Side-chain swaps in a nanobody against isopentenyl-diphosphate Delta-isomerase

The target is a bacterial isopentenyl-diphosphate Delta-isomerase: MELWDIYNEERIKTGRSIVRGIEMERGDYHLIVHIAIINSKSQMLVQRRQTTKKGWPGKWDISVGGCVIKGERSKQAAQRELREELGINLCFEEKRADFTINFDGGFDDIYVIKGDYDLAELCLQESEVLAVKWIDVDEIMKMIDKDEFVPYPKSYIQLLFDTVIRPVYL

The starting nanobody, numbered sequentially rather than by an antibody scheme: QVQLVESGGGLVQPGGSLRLSCAASGFTLLGSIMIWVRQAPGKGPEWIAYIVSLRPSNRDDSTKGRFTISRDNAKNTLYLQMTSLKPEDTALYYCARIYIFFSDDIYRGPGTQVTVSS

Computed backbone of the complex, before any changes:
């Protein structure tokens, strides 16, 4: 049983919680996180979603994503999801989300991580992740055109890479 | 205010056809990711088909060859054309707007019942 803290539109905890899978009321929001891992060769670690996943089954996706559970902050969820899905242990203590996307159900915190990882040493969560690989931005764009990747806006994909190459904060 | 209202369901014989409609208000279908979902009694929701706002219609393989999603941007209406209906297609059908990064968070309509029986 996975519980979510409920936030209001100003991203303030309401003190209520909800079991995942129960329909949220309008005006109630939750948090999710996404991680894009980009290596020193300007390639993203992408995952192929298991064919049993409800959403986008069998499609290639960015590195990691998941829900913020009750009692967690965004960075704690990002650290936990990265470890669970890929077996990567990385401390998020000094990290902040690079940006946040507001959506109908809440807030999606995006973390862009620089890192070189040996794919053979990853421990994939078999129920969630079918395969992983390193690919560059041009190949992701081609895969979107071929309906092989989750059909993200191409500008979003480009922003993820630009965050590493041209940081948005100075 | 965002609103989705489905229609076109009903009782149909096996082998029959129906066209479901989903009228959207408070937002435009162009620029949105829309899905059709069905839920049979005692079963979890089944994601049938989706359409990405700037792309041609796409179909989920679960009903391959029988169900076709489309939209009319001028009428702000989403459609599901269903053919060769079978008793196992009996379910509540609803449309939803989803957030591309997390399919569990959907804004759905109340749905329209489809019943396929002799």
């Amino acid at each position: 049983m996975e519980l979510w803290d409920i936030y209001n539109e100003e991203r303030i905890k309401t003190g209520r919680s909800i079991v995942r899978g129960i329909e949220m009321e309008r005006g109630d929001y939750h948090l999710i996180v996404h991680i894009a891992i980009i290596n020193s060769k300007s390639q993203m670690l992408v995952q192929r979603r298991q064919t049993t996943k409800k959403g986008w089954p069998g499609k290639w996706d960015i590195s990691v994503g998941g829900c913020v559970i009750k009692g967690e902050r965004s960075k704690q969820a990002a650290q936990r999801e990265l470890r669970e899905e890929l077996g990567i242990n990385l401390c998020f203590e000094e990290k902040r989300a690079d940006f946040t996307i507001n959506f109908d159900g809440g807030f999606d915190d995006i973390y862009v991580i620089k890192g070189d990882y040996d794919l053979a040493e990853l421990c994939l969560q078999e129920s969630e992740v079918l395969a992983v690989k390193w690919i560059d931005v041009d190949e992701i764009m081609k895969m979107i055109d071929k309906d092989e990747f989750v059909p993200y806006p191409k500008s979003y994909i480009q922003l993820l890479f630009d965050t590493v190459i041209r940081p948005v904060y100075l | 205010q965002v609103q989705l209202v489905e229609s076109g369901g009903g009782l149909v014989q096996p082998g029959g056809s129906l066209r479901l409609s989903c009228a959207a208000s408070g937002f435009t279908l162009l620029g949105s990711i829309m899905i059709w979902v069905r839920q049979a009694p005692g079963k979890g929701p089944e994601w049938i088909a989706y359409i990405v706002s700037l792309r041609p219609s796409n179909r989920d393989d679960s009903t391959k060859g029988r169900f076709t999603i489309s939209r009319d941007n001028a009428k702000n209406t989403l459609y599901l054309q269903m053919t060769s209906l079978k008793p196992e297609d009996t379910a509540l059908y609803y449309c939803a707007r989803i957030y591309i990064f997390f399919s569990d968070d959907i804004y759905r309509g109340p749905g329209t019942q489809v019943t396929v029986s002799s």

Every structure here, and every verdict on binding, is computed rather than measured.

Step 1. Would you keep the nanobody variant S103N/D104W or drop it?

Result: Either way; predicted binding hardly shifts. In CDR3, S103 rests against target G55 and D104 forms a salt bridge with target R20. Neither replacement finds a steady partner, and the pose moves. The starting design remains the baseline.

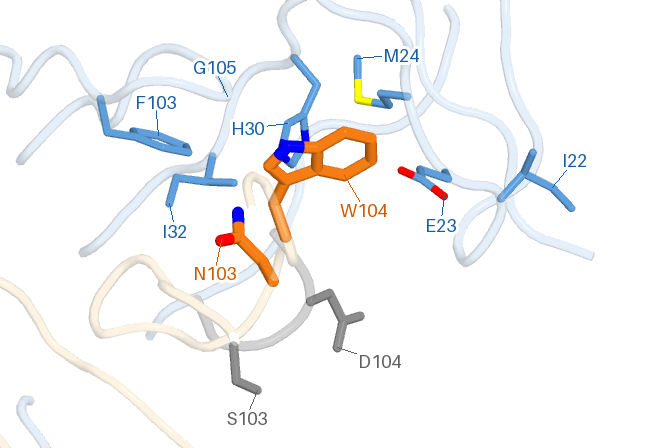
S103N/D104W with target I22, M24, H30 and I32; old side chains are gray, new ones orange and target residues blue. These views use one predicted model apiece and draw its polar contacts as dashes; some don't hold up in repeat predictions, and the text doesn't count them.

Step 2. Is D104L affinity-enhancing, affinity-reducing or affinity-neutral?

Result: Affinity-neutral, as modelled, so the baseline stands. Leucine gives up the bridge to target R20 and only grazes target K54. That bridge seems dispensable in this design.

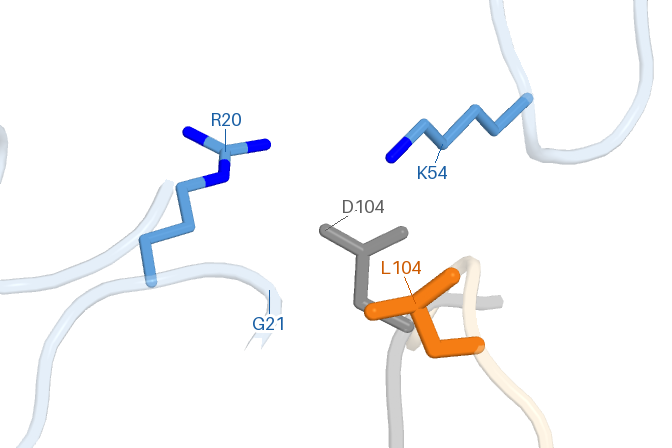
D104L with target R20, G21 and K54.

Step 3. In which direction does S103R push binding?

Result: Nowhere; predicted binding stays about level, and the swap is set aside. The pose shifts, and the long, positive arginine loses serine's contact with target G55 without settling anywhere else.

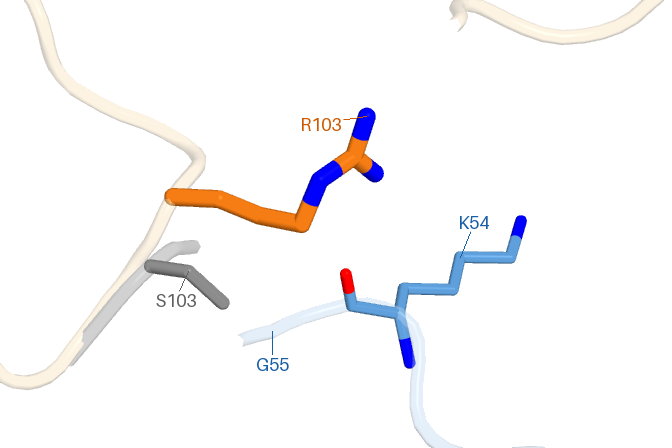
S103R with target K54 and G55.

Step 4. Does F101W/D105M improve binding to the target?

Result: No, the prediction is roughly neutral. Tryptophan keeps phenylalanine's contact with target I101, but trades target Y152, Y156 and a backbone hydrogen bond to H34 for D108 and P153. Methionine reaches target M24, where aspartate only brushed target W4. Gains may offset losses, and neither swap is kept.

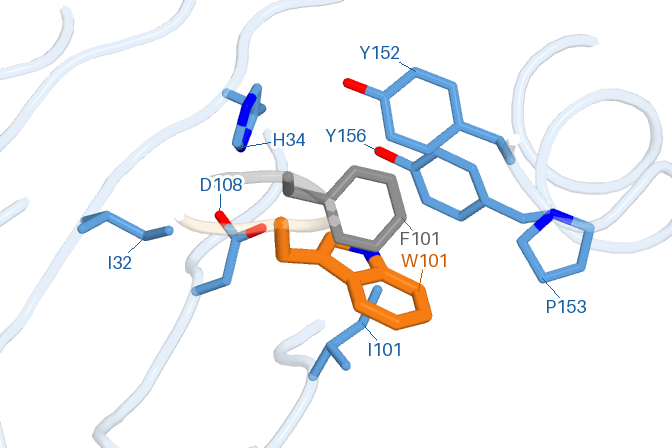
F101W with target H34, I101, D108, Y152, P153 and Y156.

Step 5. Would you expect F102L/D105L to destabilise the complex?

Result: No, computed stability stays much the same, and the baseline holds. The smaller L102 retains target H30 and I32 but loses W4 and C67, while L105 makes no lasting contact. A new hydrogen bond from binder S57 to target D147 may compensate.

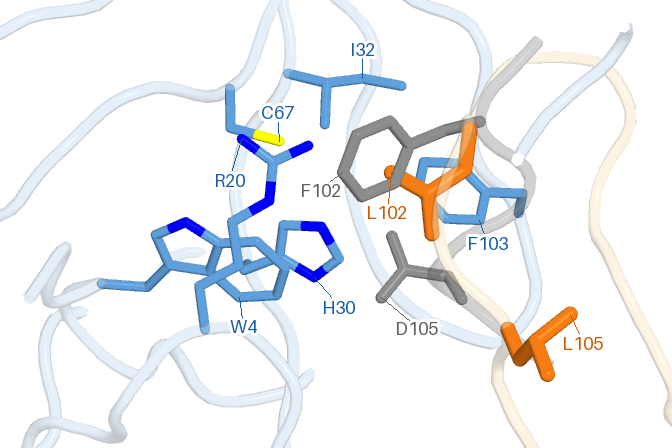
F102L/D105L with target W4, H30, I32 and C67.

Step 6. Would you keep S103K or drop it?

Result: Keep it; predicted binding improves, making this the baseline. Serine touched only target G55. Lysine forms a salt bridge with target D61, hydrogen-bonds to target H34 and Y152, and lies along target R49, W56 and V150. These gains apparently outweigh the like charge of R49. Since arginine found no such footing, shape probably matters alongside charge.

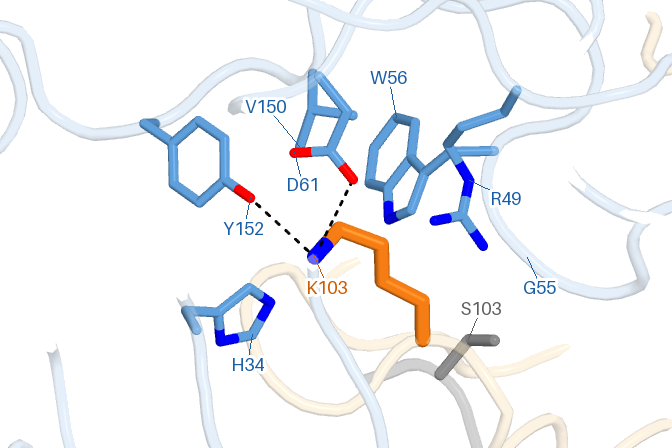
S103K with target H34, R49, W56, D61 and Y152.

Step 7. How would you categorise the effect of L30R/L54E/I98V on affinity?

Result: Strongly affinity-enhancing in the prediction, and all three swaps join the baseline. Valine touches target W56 as isoleucine did, while binder V52 and I100 gain contacts with target P151 and V150, respectively. Binder positions 30 and 54 have no steady target contact before or after. The smaller valine may let the loops settle closer, but no swap can be credited alone.

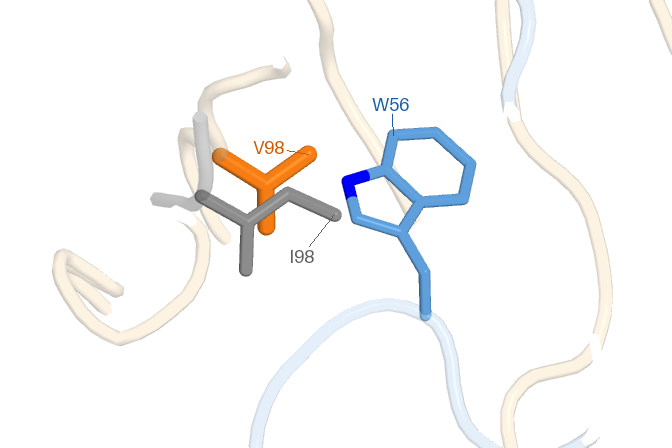
I98V with target W56.

Step 8. Which way does V52I/F102L push binding?

Result: Downward, by prediction, so both are discarded. In CDR2, isoleucine preserves valine's contact with target P151. Leucine loses the aromatic ring's contacts with target W4 and I32, and binder D104 switches its bridge from target R20 to R49. Lost packing may contribute, but F102L was tolerated in step 5, so its companion swap or the changed baseline probably matters.

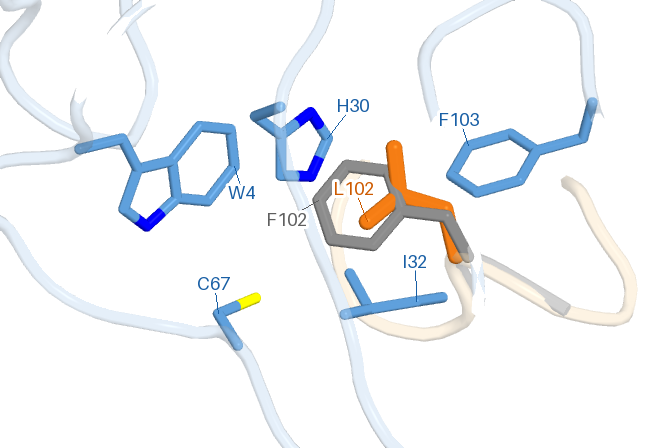
F102L with target W4, H30, I32 and F103.

Step 9. Does Y50K/R59W improve binding?

Result: No, it is modelled as roughly neutral, leaving the baseline unchanged. Lysine replaces tyrosine's hydrogen bond to target D147 with a salt bridge, but loses target P151. Tryptophan removes a positive charge beside target K59 and leans on target W56 and P57. The chemistry looks attractive, yet the exchanges seem to cancel.

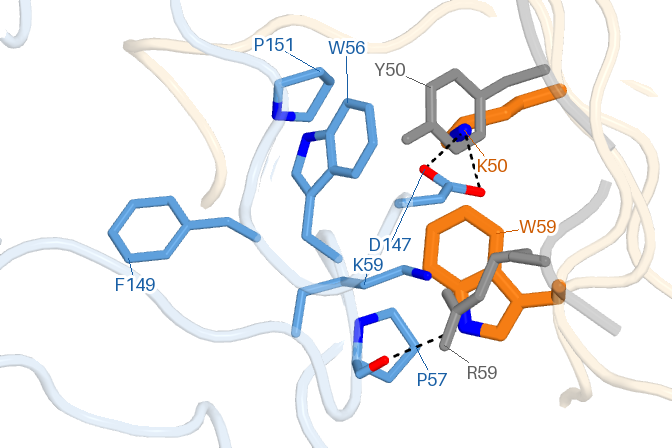
Y50K/R59W with target W56, P57, K59, D147 and P151.

Step 10. Would you expect Y50E/Y99F/K103E to destabilise the complex?

Result: Yes, the predicted loss is large, and the swaps are dropped. E103 bridges to target R20, R49 and K53 but abandons lysine's links to D61 and Y152. E50 pairs with target K59, yet loses tyrosine's packing and sits near the negative target D147. F99 keeps the backbone hydrogen bond to target W56. The new salt bridges apparently cannot replace what is lost.

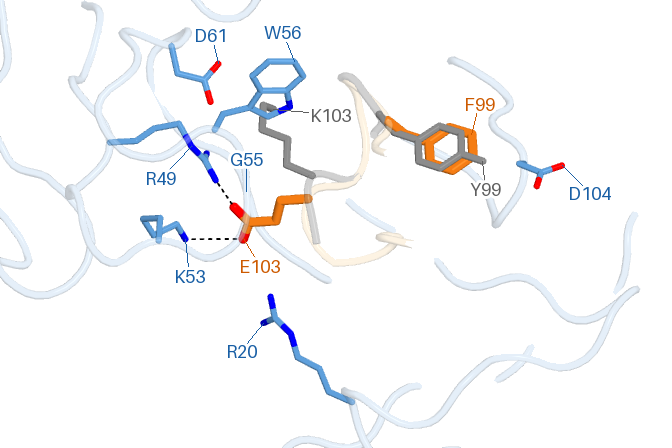
K103E and Y99F with target R20, R49, K53, W56 and D61.

Step 11. Would you keep Y99R/F101L or drop it?

Result: Keep it; computed binding improves, and this becomes the baseline. Arginine retains the backbone bond to target W56 and adds a hydrogen bond to the backbone of target D104. Leucine stays against target I101 and Y152 while exchanging Y156 for F103, so this hydrophobic patch seems not to need a ring. Either swap could supply the gain.

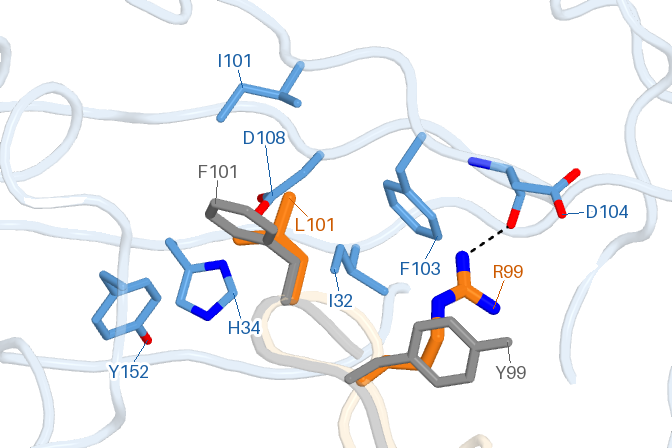
Y99R/F101L with target I101, F103, D104 and Y152.

Step 12. Is I33D/F102N/K103S affinity-enhancing, affinity-reducing or affinity-neutral?

Result: Sharply affinity-reducing, as predicted here, and not carried forward. Aspartate in CDR1 loses isoleucine's contact with target W56. Asparagine hydrogen-bonds to target H30 but no longer reaches W4. Serine bonds to target R49 but forfeits D61 and Y152. Losing hydrophobic surface and the lysine together is a plausible cause, though their shares are unknown.

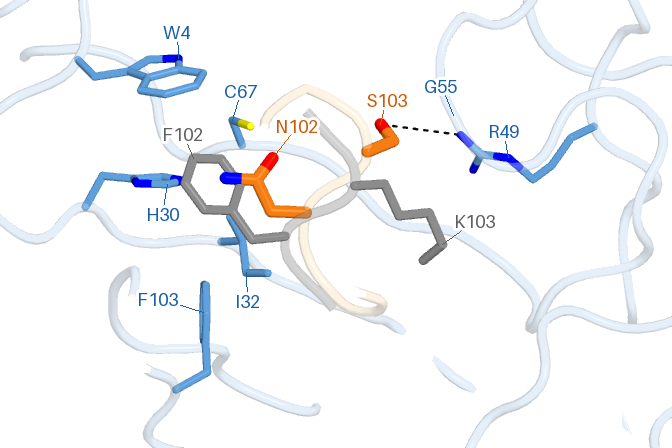
F102N and K103S with target W4, H30, R49, G55 and F103.

Step 13. In which direction does Y50W/I106L move binding?

Result: Neither; modelled binding stays about where it is, and the baseline remains. Tryptophan still covers target W56 and D147 and adds K59, but lacks tyrosine's hydrogen bond. Leucine meets target K54 as isoleucine did. Similar side chains appear to do similar work.

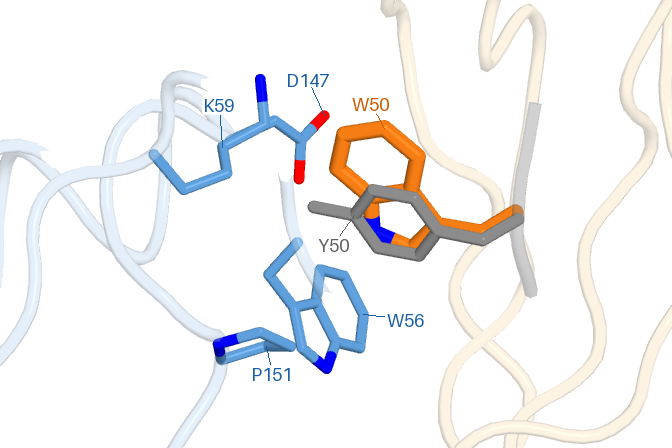
Y50W with target W56, K59, D147 and P151.

Step 14. Does S53G/R99G improve binding to the target?

Result: Yes, by prediction, and both glycines enter the baseline. G99 loses arginine's bond to target D104 but keeps the one to target W56, which needs only backbone. Binder position 53 has no steady contact either way. Elsewhere, binder Y50 gains target P151 and binder F102 regains target I32. Glycine may free the loops to fit better, though neither swap is tested alone.

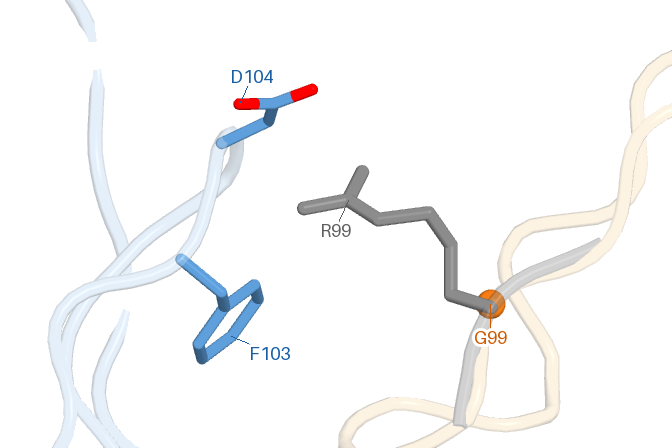
R99G with target F103 and D104.

Step 15. Would you expect D104Y to destabilise the complex?

Result: Yes, computed stability falls steeply, so aspartate stays. Tyrosine keeps the contact with target K54 but loses the salt bridge to target R20, while binder N58 and F102 lose contacts with target D147 and C67, respectively. Removing that bridge was harmless in steps 1 and 2, so either the remodelled interface depends on it more or tyrosine fits poorly here.

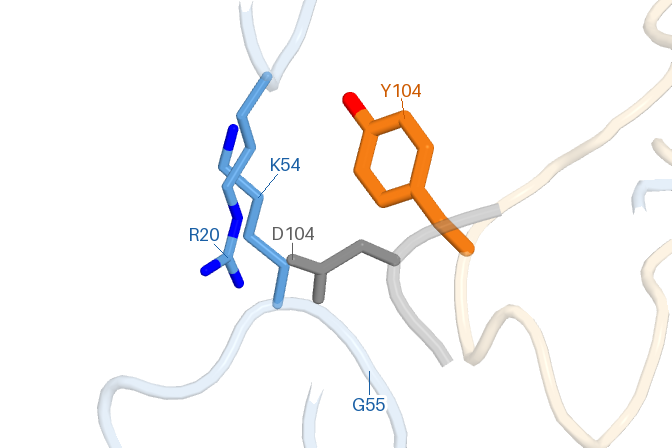
D104Y with target R20, K54 and G55.

Step 16. Would you keep V98L/I100L/I106E or drop it?

Result: Drop it; predicted binding suffers badly. L98 still meets target W56, but L100 loses target V150, and E106 only skims target K54 despite their opposite charges. Extra bulk at 98, altered branching at 100 or lost hydrophobic contact at 106 could each contribute.

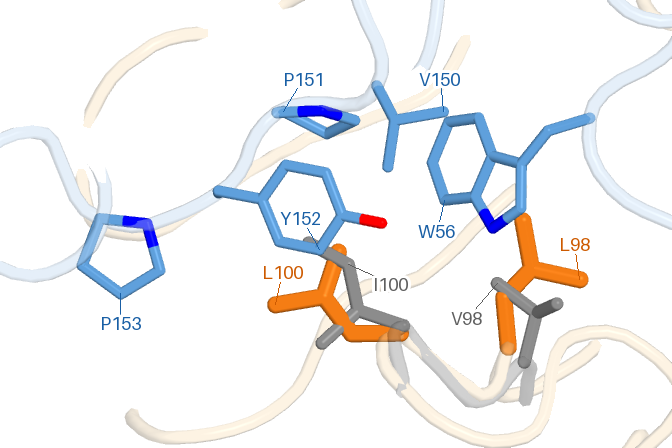
V98L and I100L with target W56, V150, P151 and Y152.

Step 17. How would you categorise the effect of Y50R/F102Y on affinity?

Result: Affinity-reducing in the model, so the baseline holds. Arginine bridges to target D147, but loses target P151 and brings positive charge near target K59. Y102 loses target I32, and the binder's framework W47 comes away from target G55, W56 and P57. Lysine at 50 was tolerated alongside R59W, so charge alone may not explain this.

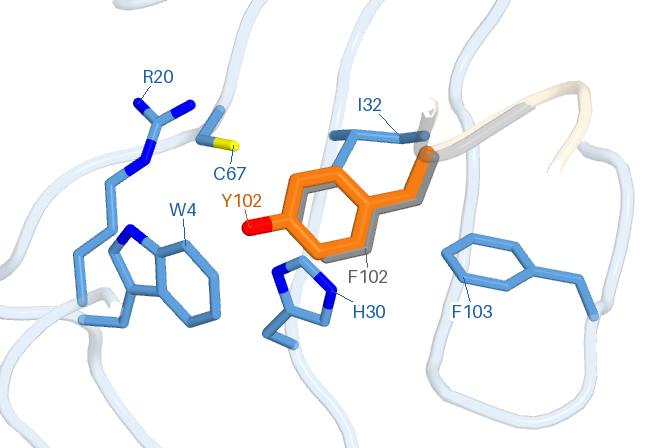
F102Y with target W4, H30, I32, C67 and F103.

Step 18. Which way does V52I/V98F push binding?

Result: Far downward, by prediction, and neither swap is kept. I52 still touches target P151, while phenylalanine extends from target W56 onto G55, which binder W47 loses. The ring may crowd its neighbours, but V52I also featured in the decline at step 8 and cannot be cleared.

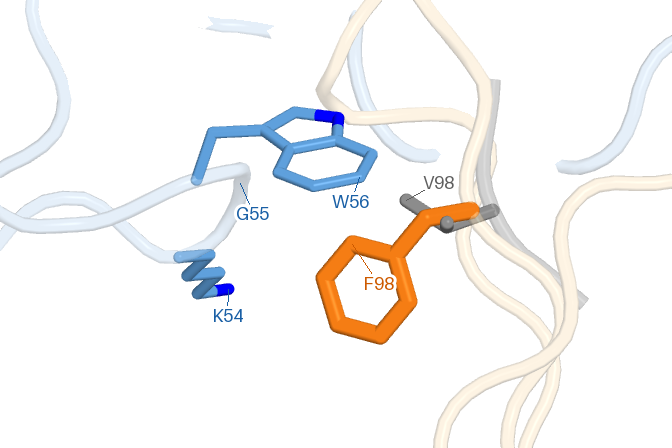
V98F with target K54, G55 and W56.

The best design overall is the baseline from step 14, predicted to bind far better than the start. It carries L30R/S53G/L54E/I98V/Y99G/F101L/S103K: QVQLVESGGGLVQPGGSLRLSCAASGFTLRGSIMIWVRQAPGKGPEWIAYIVGERPSNRDDSTKGRFTISRDNAKNTLYLQMTSLKPEDTALYYCARVGILFKDDIYRGPGTQVTVSS

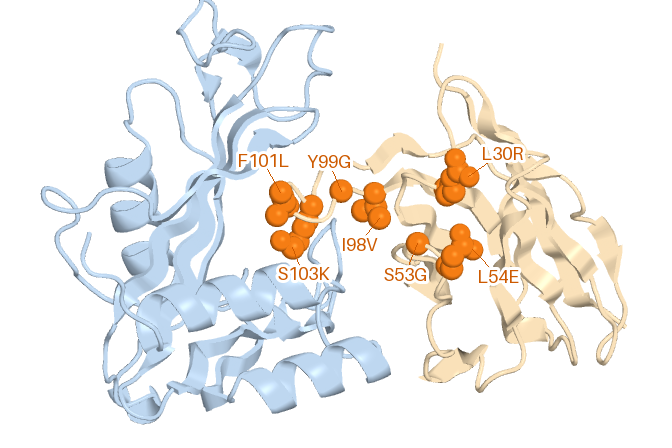
The final complex, with the target pale blue, the binder pale orange and side chains that differ from the start as orange spheres.

What, then, does this target want? The predictions favor lysine at binder position 103, reaching target D61, H34 and Y152; it is the only swap shown to help by itself. They also favor surrounding target W56 with hydrophobic and aromatic side chains, namely binder I33, W47, Y50 and a compact V98, while glycine suffices for the backbone bond at 99.

Further along CDR3, the favored design sets I100 against target V150, P151 and Y152, L101 against target I101 and F103, and F102 against target W4, H30, I32, C67 and F103. Binder I106 rests on target K54. Among the polar links, binder D104 pairs with target R20, and binder Y50, R55 and N58 engage target D147.

The predictions argue against tyrosine at binder position 104 in this final setting. Less certainly, because the swaps came in groups, they discourage acidic residues at 33, 50, 103 and 106, larger residues at 52 and 98, and giving up I100, F102 or K103. Preserving close packing appears a better bet than trading it for extra salt bridges.